Engineer: The target is a muconolactone isomerase domain-containing protein from Chloroflexota, possibly just one domain of it. The binder is a nanobody, and both chains are numbered sequentially.

Target: MRMMLVIQFDPQHLEAMSALIPKEQEHIRELMSKGIVEAIYVSADRTVVWLIMKGESKEQLEQELSAFPLYPYMKTQFIPLV

Starting nanobody: QVQLQESGGGLVQAGGSLRLSCAASGRTSSIDAMGWFRQAPGKEREFVATVSRDGVLTVYADFVKGRFTLSRDNAKNMVYLQMNSLKPEDTAVYYCGAANFLLDFIFSNDADYWGQGTQVTVSS

A model of the two together, with the target as the first chain:
Amino acid sequence: MRMMLVIQFDPQHLEAMSALIPKEQEHIRELMSKGIVEAIYVSADRTVVWLIMKGESKEQLEQELSAFPLYPYMKTQFIPLV
Amino acid sequence: QVQLQESGGGLVQAGGSLRLSCAASGRTSSIDAMGWFRQAPGKEREFVATVSRDGVLTVYADFVKGRFTLSRDNAKNMVYLQMNSLKPEDTAVYYCGAANFLLDFIFSNDADYWGQGTQVTVSS
Repeated sequence: MRMMLVIQFDPQHLEAMSALIPKEQEHIRELMSKGIVEAIYVSADRTVVWLIMKGESKEQLEQELSAFPLYPYMKTQFIPLV
Repeated sequence: QVQLQESGGGLVQAGGSLRLSCAASGRTSSIDAMGWFRQAPGKEREFVATVSRDGVLTVYADFVKGRFTLSRDNAKNMVYLQMNSLKPEDTAVYYCGAANFLLDFIFSNDADYWGQGTQVTVSS
């Protein structure tokens, strides 16, 4: 199944988020290597991130989302794709 | 300590294509990300695309909509932006950027290093 994950970050936490950037990048690189994340898009002003995700269930994708180092700073929504 | 040089800009008619190139030189060993931003007159600089050294992590701005493809040649320390189906609103100065981490392009307004820019003009 494929889902779009829409992510927004709370800008008041950007300093705290910066320390996690190396680990965040390592995690998303791993997911892209496994084909769990197929594509990443960002708005031109960089306020919104979209991930195209592929997995066996929504529960699997929610587990993958919860493992992101930046997860505590994310506001997220999954949208089903065809 | 890292220098970036863009090339390949120019004038093109709407619907046309251009390929931008960026050459990196100097102490590039810590640079994981290379990519492109653009700035039209009177507008803020906006993100276009970025790619990690291993090519695995590639991020595009939503306005690209598959029209641009970013690729990287690590043996030559080059990154390329193939721009197809160009529109007048793509007219801007395109800047090559480089950073230690790709996600810094996403959560920062600046790359660690910038080129001087190359003009792309798309006529109607």

What is the site like?

Analyst: It spans a helical face carrying Ile21, Gln25, Arg29 and Met32, a strand with Ile40 and Val42, and a loop with Arg46. Every structure and binding effect here is computed, not measured. Each variant is compared with its parent, the best design so far. Edited residues are always the binder's, and their contacts the target's.

Engineer: Ser52 grazes target Arg29, Val56 lies against Arg29 and Met32, and Phe101 against Ile21, Pro22 and Gln25. Would serine 52 to glutamate, valine 56 to leucine and phenylalanine 101 to asparagine leave binding unaffected?

Analyst: No, predicted binding drops sharply, with no reliable pose. Asparagine may cover the helix poorly, though no edit is isolated.

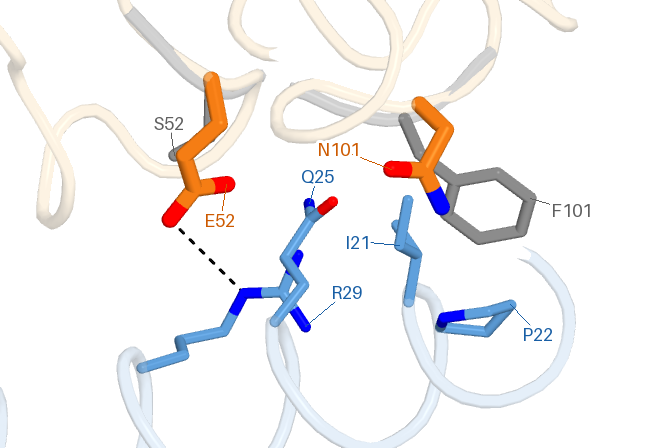
Serine 52 to glutamate and phenylalanine 101 to asparagine near target Ile21, Pro22, Gln25 and Arg29, with old side chains gray, new ones orange and target residues blue. In every panel, a dashed line is a polar contact in that particular model; the text counts only contacts that most of the models share.

Engineer: Leu102 and Phe105 make backbone hydrogen bonds to target Gln25 and Arg46 respectively; Phe107 nestles among Phe9, Met17, Ile21 and Leu70. With leucine 102 to tyrosine, phenylalanine 105 to leucine and phenylalanine 107 to lysine, would binding suffer?

Analyst: Yes, badly, in the prediction, and the pose becomes uncertain. Burying lysine's charge in that hydrophobic pocket is probably costly.

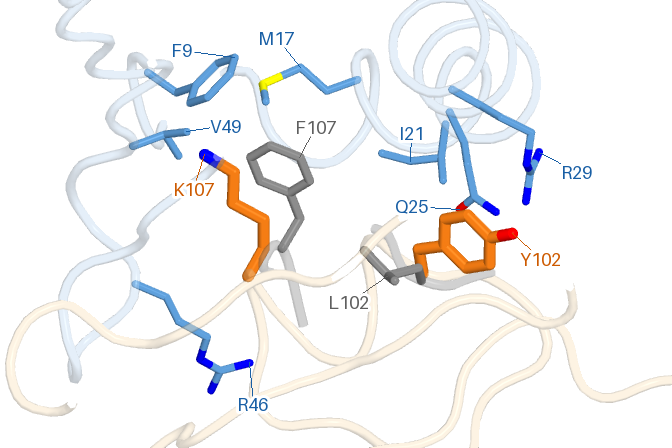
Leucine 102 to tyrosine and phenylalanine 107 to lysine, overlaid on the parent's pose near target Phe9, Met17 and Gln25.

Engineer: Leu57 touches target Gln25, Ile28 and Met32. What would you expect from leucine 57 to tyrosine, with serine 52 to tyrosine and phenylalanine 107 to leucine?

Analyst: Probably much weaker binding. No dependable pose emerges, but the tyrosines may crowd the helix while leucine underfills the pocket.

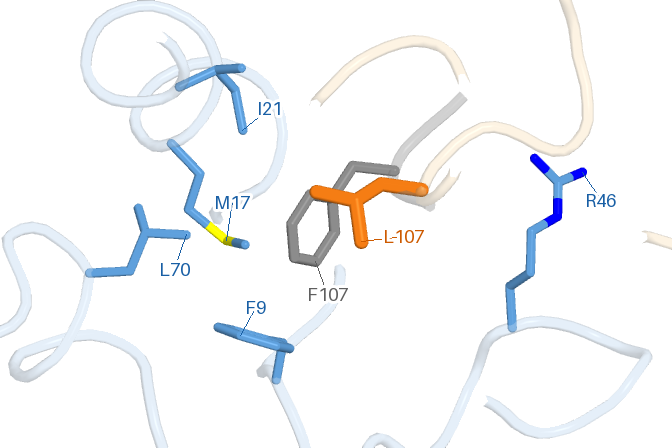
Phenylalanine 107 to leucine, overlaid on the parent's pose near target Phe9, Met17, Ile21 and Leu70.

Engineer: Back along target Gln25, Arg29 and Met32, is binding unaffected by serine 52 to aspartate, valine 56 to isoleucine and leucine 102 to tryptophan?

Analyst: No, it is predicted to fall steeply, and placement is unreliable. Added bulk at 56 or 102 could be responsible.

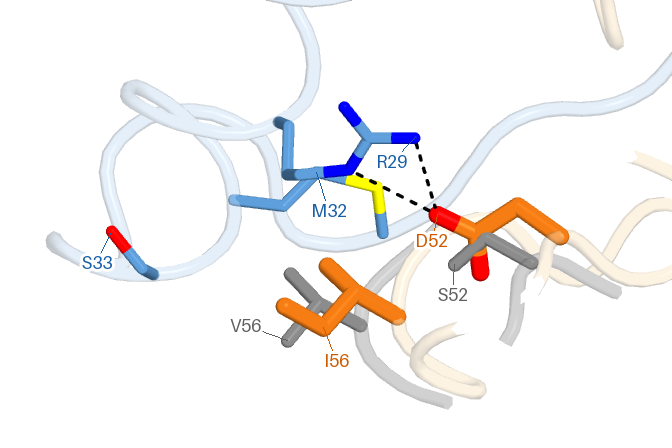
Serine 52 to aspartate and valine 56 to isoleucine near target Arg29, Met32 and Ser33.

Engineer: Val59 rests on target Ile40 and Val42, and Ile106 on Val42. Would binding suffer from valine 59 to proline, isoleucine 106 to phenylalanine and phenylalanine 107 to leucine?

Analyst: Yes, the expected loss is large, without a settled pose. Proline may distort the neighbouring Tyr60, whose backbone pairs with the target strand.

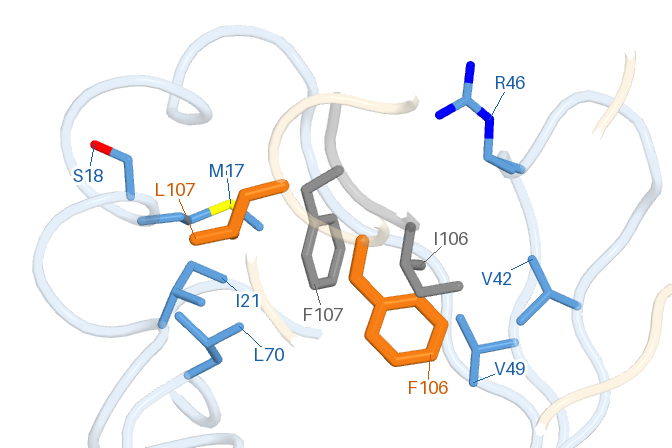
Isoleucine 106 to phenylalanine and phenylalanine 107 to leucine, overlaid on the parent's pose near target Met17, Ile21 and Val42.

Engineer: Leu103 touches target Ile21, Glu24 and Gln25, its backbone bonding to Gln25. What should leucine 103 to valine, phenylalanine 101 to tyrosine and isoleucine 106 to leucine do?

Analyst: Probably weaken binding greatly. The pose is uncertain, yet such conservative edits suggest that precise shape matters.

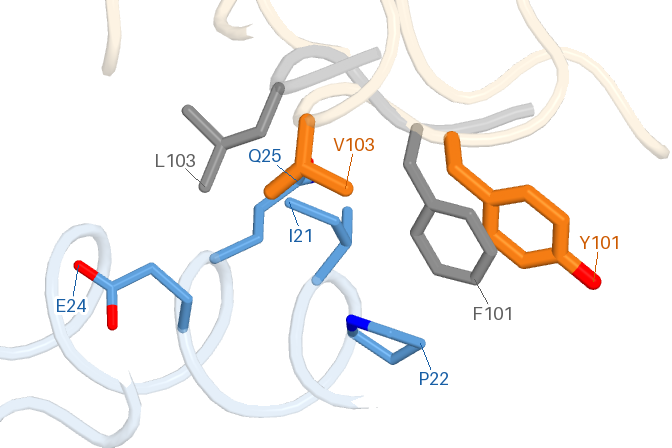
Phenylalanine 101 to tyrosine and leucine 103 to valine, overlaid on the parent's pose near target Ile21, Pro22, Glu24 and Gln25.

Engineer: Asp32 hydrogen-bonds to target Gln25 and forms a salt bridge with Arg29. Would aspartate 32 to glutamine, valine 56 to threonine and phenylalanine 105 to aspartate leave binding unchanged?

Analyst: No, computed binding plunges, leaving no trustworthy pose. Glutamine lacks the charge, and threonine may suit target Met32 less well.

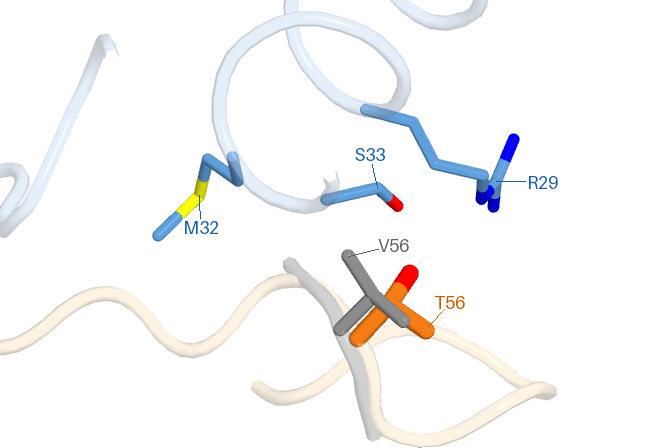
Valine 56 to threonine, overlaid on the parent's pose near target Arg29, Met32 and Ser33.

Engineer: Asp104 brushes target Ile21, and Asn109 hydrogen-bonds to Arg46. Do aspartate 104 to tyrosine, phenylalanine 105 to tryptophan and asparagine 109 to tyrosine hurt binding?

Analyst: Yes, predicted binding suffers, though less severely than in the earlier variants. With the pose unresolved, contacts cannot explain why.

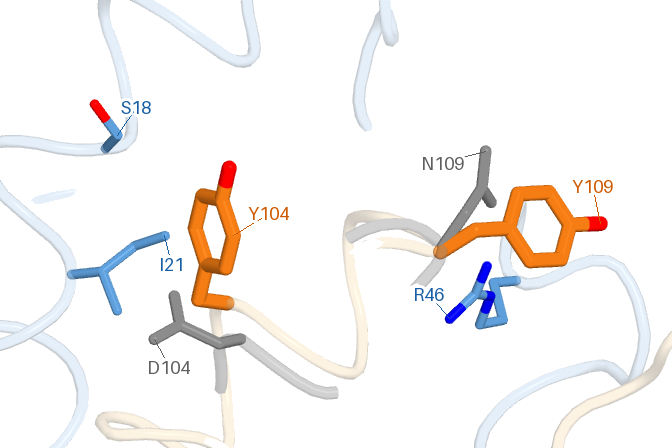
Aspartate 104 to tyrosine and asparagine 109 to tyrosine near target Ser18, Ile21 and Arg46.

Engineer: On the target's helical face again, what do you expect of aspartate 32 to tyrosine, valine 56 to isoleucine and phenylalanine 101 to asparagine?

Analyst: Probably far weaker binding, with no clear placement. Losing both the acid near Arg29 and the ring over Pro22 may contribute.

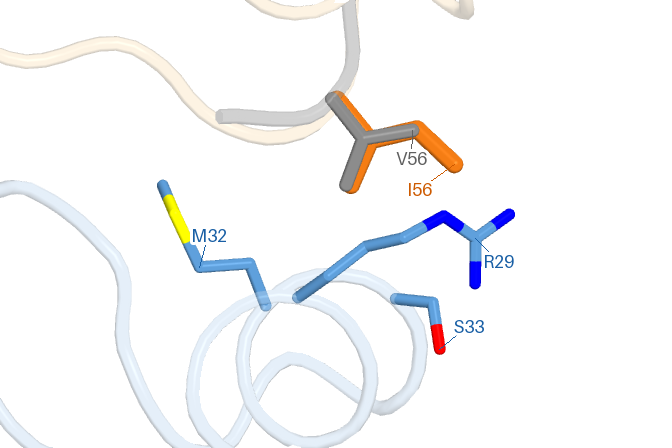
Valine 56 to isoleucine near target Arg29, Met32 and Ser33.

Engineer: Across that helix and the pocket, is binding indifferent to aspartate 32 to tyrosine, leucine 57 to valine and phenylalanine 107 to tryptophan?

Analyst: No, a large drop is predicted, and the pose is doubtful. Valine may not reach target Ile28, and tryptophan may overfill the pocket.

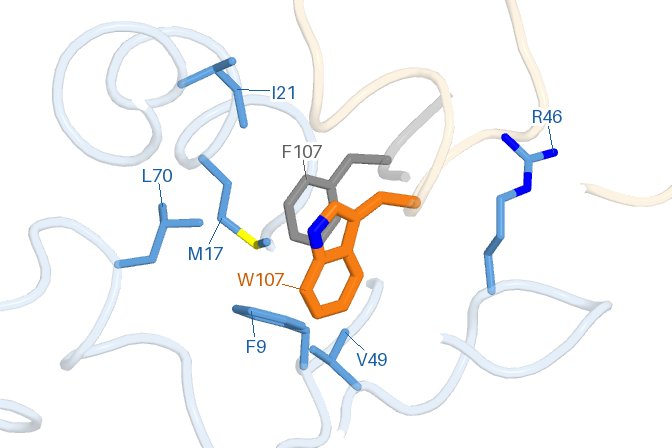
Phenylalanine 107 to tryptophan, overlaid on the parent's pose near target Phe9, Met17, Ile21 and Leu70.

Engineer: At the contacts with target Val42, Gln25 and Arg46, would valine 59 to leucine, leucine 103 to tryptophan and asparagine 109 to glutamate cost binding?

Analyst: Yes, heavily, as modelled. No firm pose appears; perhaps the larger side chains do not fit against strand and helix.

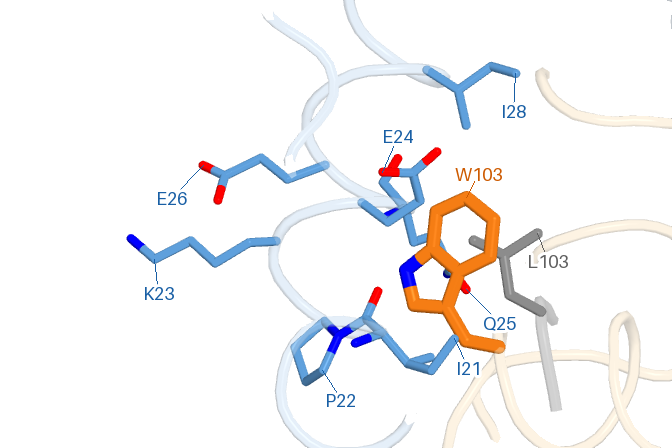
Leucine 103 to tryptophan, overlaid on the parent's pose near target Ile21, Glu24, Gln25 and Ile28.

Engineer: Ser108 bonds to target Arg46 through backbone. What would serine 108 to aspartate, leucine 102 to asparagine and asparagine 109 to isoleucine do?

Analyst: Probably weaken binding severely, with the pose undetermined. Isoleucine's side chain cannot hydrogen-bond to Arg46, which may contribute.

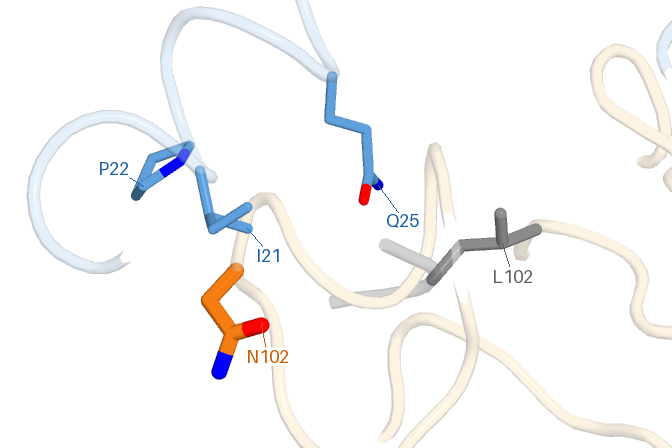
Leucine 102 to asparagine, overlaid on the parent's pose near target Ile21, Pro22 and Gln25.

Engineer: Beside target Arg29, Gln25 and Arg46, would serine 52 to aspartate, leucine 102 to threonine and asparagine 109 to aspartate leave binding unaffected?

Analyst: No, predicted binding rises, and this becomes the parent. Asp52 forms a salt bridge with Arg29, Asp109 another with Arg46, and Thr102 keeps the backbone bond to Gln25. Charge pairing plausibly helps, although Asp52 also appeared in a much poorer variant, so its companions matter.

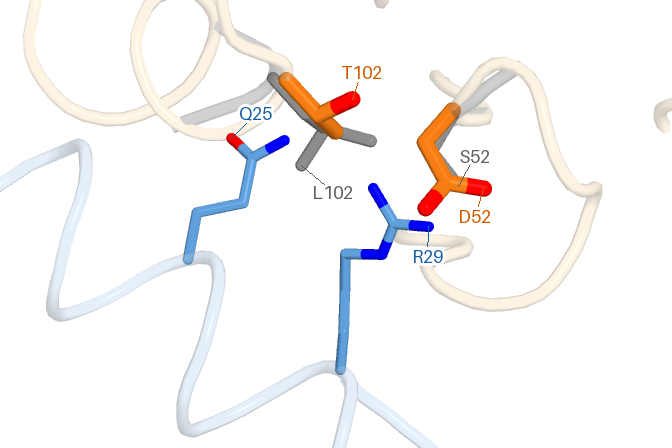
Serine 52 to aspartate and leucine 102 to threonine near target Gln25 and Arg29.

Engineer: Thr58 only skims target Met32 and Ile40. Would binding suffer from threonine 58 to phenylalanine, plus the reversions threonine 102 to leucine and aspartate 109 to asparagine?

Analyst: No, it is predicted to improve, making this the parent. Phe58 settles onto Met32, Leu102 retains the Gln25 bond, and Asn109 rests against Arg46 without a salt bridge. Backbone bonding to Arg46 shifts from Phe105 and Ser108 to Ile106. Aromatic rings suit methionine, which may explain the gain, but the reversions could contribute.

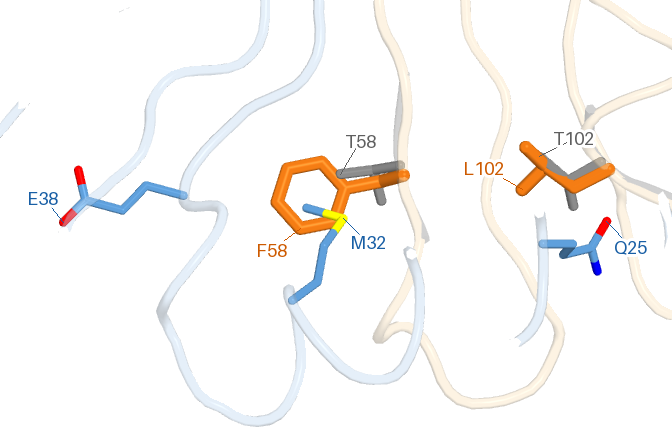
Threonine 58 to phenylalanine and threonine 102 to leucine near target Gln25, Met32 and Glu38.

Engineer: At those target Met32 and Gln25 contacts, what do you expect from phenylalanine 58 to isoleucine, leucine 102 to arginine and leucine 103 to methionine?

Analyst: Probably much weaker binding, with no convincing pose. Losing the ring, or adding positive charge near this arginine-bearing helix, could be why.

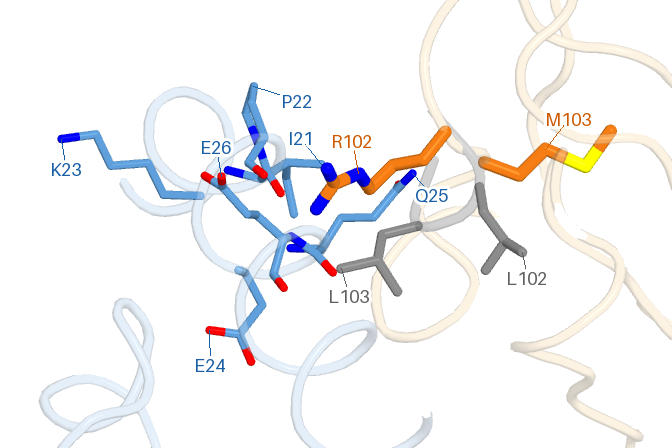
Leucine 102 to arginine and leucine 103 to methionine, overlaid on the parent's pose near target Ile21, Glu24 and Gln25.

Engineer: Around target Met32, Val42 and Gln25, is binding unchanged by phenylalanine 58 to lysine, valine 59 to alanine and leucine 102 to phenylalanine?

Analyst: No, computed binding falls sharply. Lys58 merely grazes Ile40, Ala59 keeps Ile40 but loses Val42, and Val56 leaves Met32 and Ser33. Phe102 adds packing on Gln25 and Ile40, apparently too little to offset the lost hydrophobic cover.

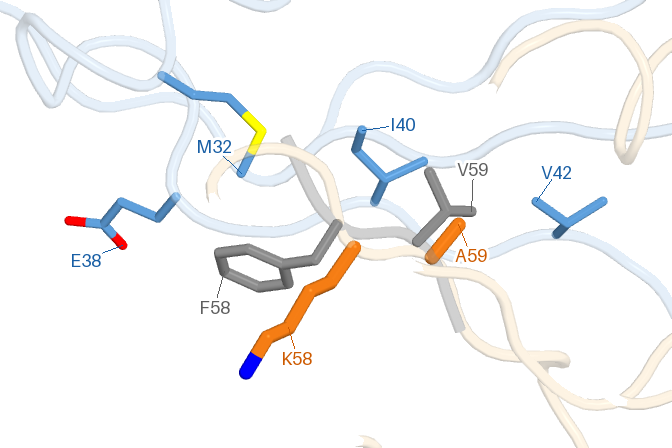
Phenylalanine 58 to lysine and valine 59 to alanine near target Met32, Ile40 and Val42.

Engineer: Ser30 has no lasting contact, Val56 now covers target Arg29, Met32 and Ser33, and Phe101 touches Pro22. Would serine 30 to arginine, valine 56 to isoleucine and phenylalanine 101 to serine harm binding?

Analyst: Yes, greatly, by prediction. Arg30 and Ser101 hold no stable contact, and Ile56 keeps only Arg29. Phe58 leaves Met32, and Leu102 and Leu103 lose their backbone bonds to Gln25, suggesting a looser grip along the helix.

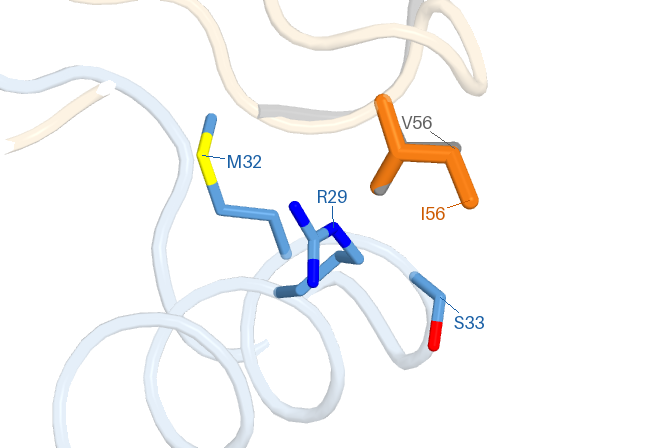
Valine 56 to isoleucine near target Arg29, Met32 and Ser33.

Engineer: Asp52 pairs with target Arg29, Leu102 bonds to Gln25, and Phe105 now just brushes Arg46. What should aspartate 52 to arginine, leucine 102 to methionine and phenylalanine 105 to tyrosine do?

Analyst: Probably weaken binding drastically, and no credible pose remains. Arginine facing Arg29 likely turns attraction into repulsion.

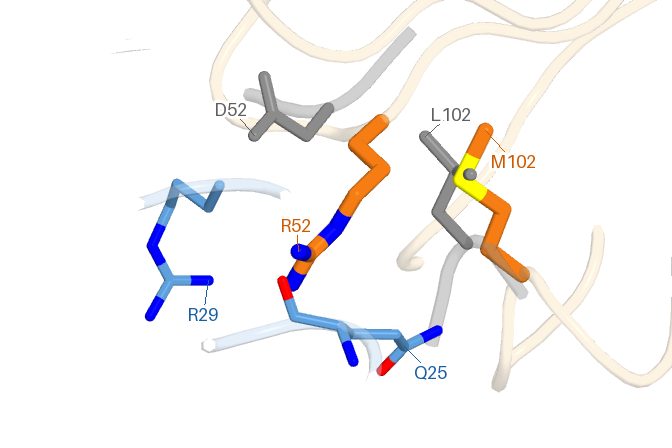
Aspartate 52 to arginine and leucine 102 to methionine near target Gln25 and Arg29.

Engineer: Which design is best overall?

Analyst: The one retaining just serine 52 to aspartate and threonine 58 to phenylalanine. It is predicted to bind far better than the start, with a confidently modelled interface.

Final nanobody: QVQLQESGGGLVQAGGSLRLSCAASGRTSSIDAMGWFRQAPGKEREFVATVDRDGVLFVYADFVKGRFTLSRDNAKNMVYLQMNSLKPEDTAVYYCGAANFLLDFIFSNDADYWGQGTQVTVSS

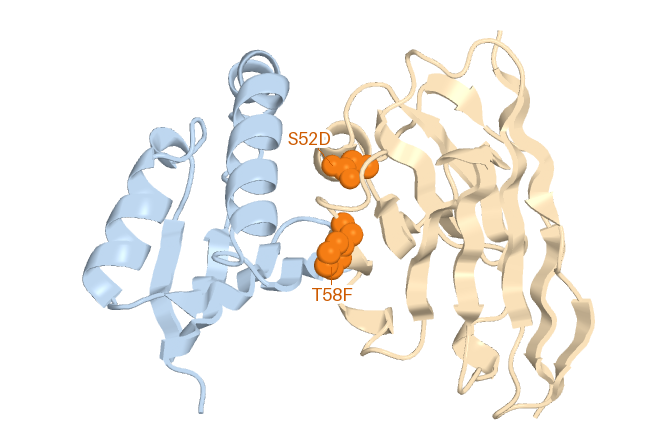
The final complex, target pale blue and binder pale orange, with side chains that differ from the start as orange spheres.

Engineer: So what does this target want from a binder?

Analyst: The predictions favor aspartate at binder position 52 facing Arg29, together with phenylalanine at 58 on Met32. Along the helix, they favor keeping Val56, Leu57, Phe101 and Leu103 as hydrophobic cover, with Asp32 and the backbone at 102 and 103 bonding to Gln25. Phe107 fills the hydrophobic pocket, Val59 and Ile106 cover Val42, and Tyr60 and Asp62 pair with the strand through backbone. A salt bridge to Arg46 appears optional.

They disfavor positive charge near Arg29 or in the pocket, polar replacements for packing residues, and resizing at 56, 57, 59, 103, 106 or 107. Since edits always come in groups, these position-by-position preferences remain inferences.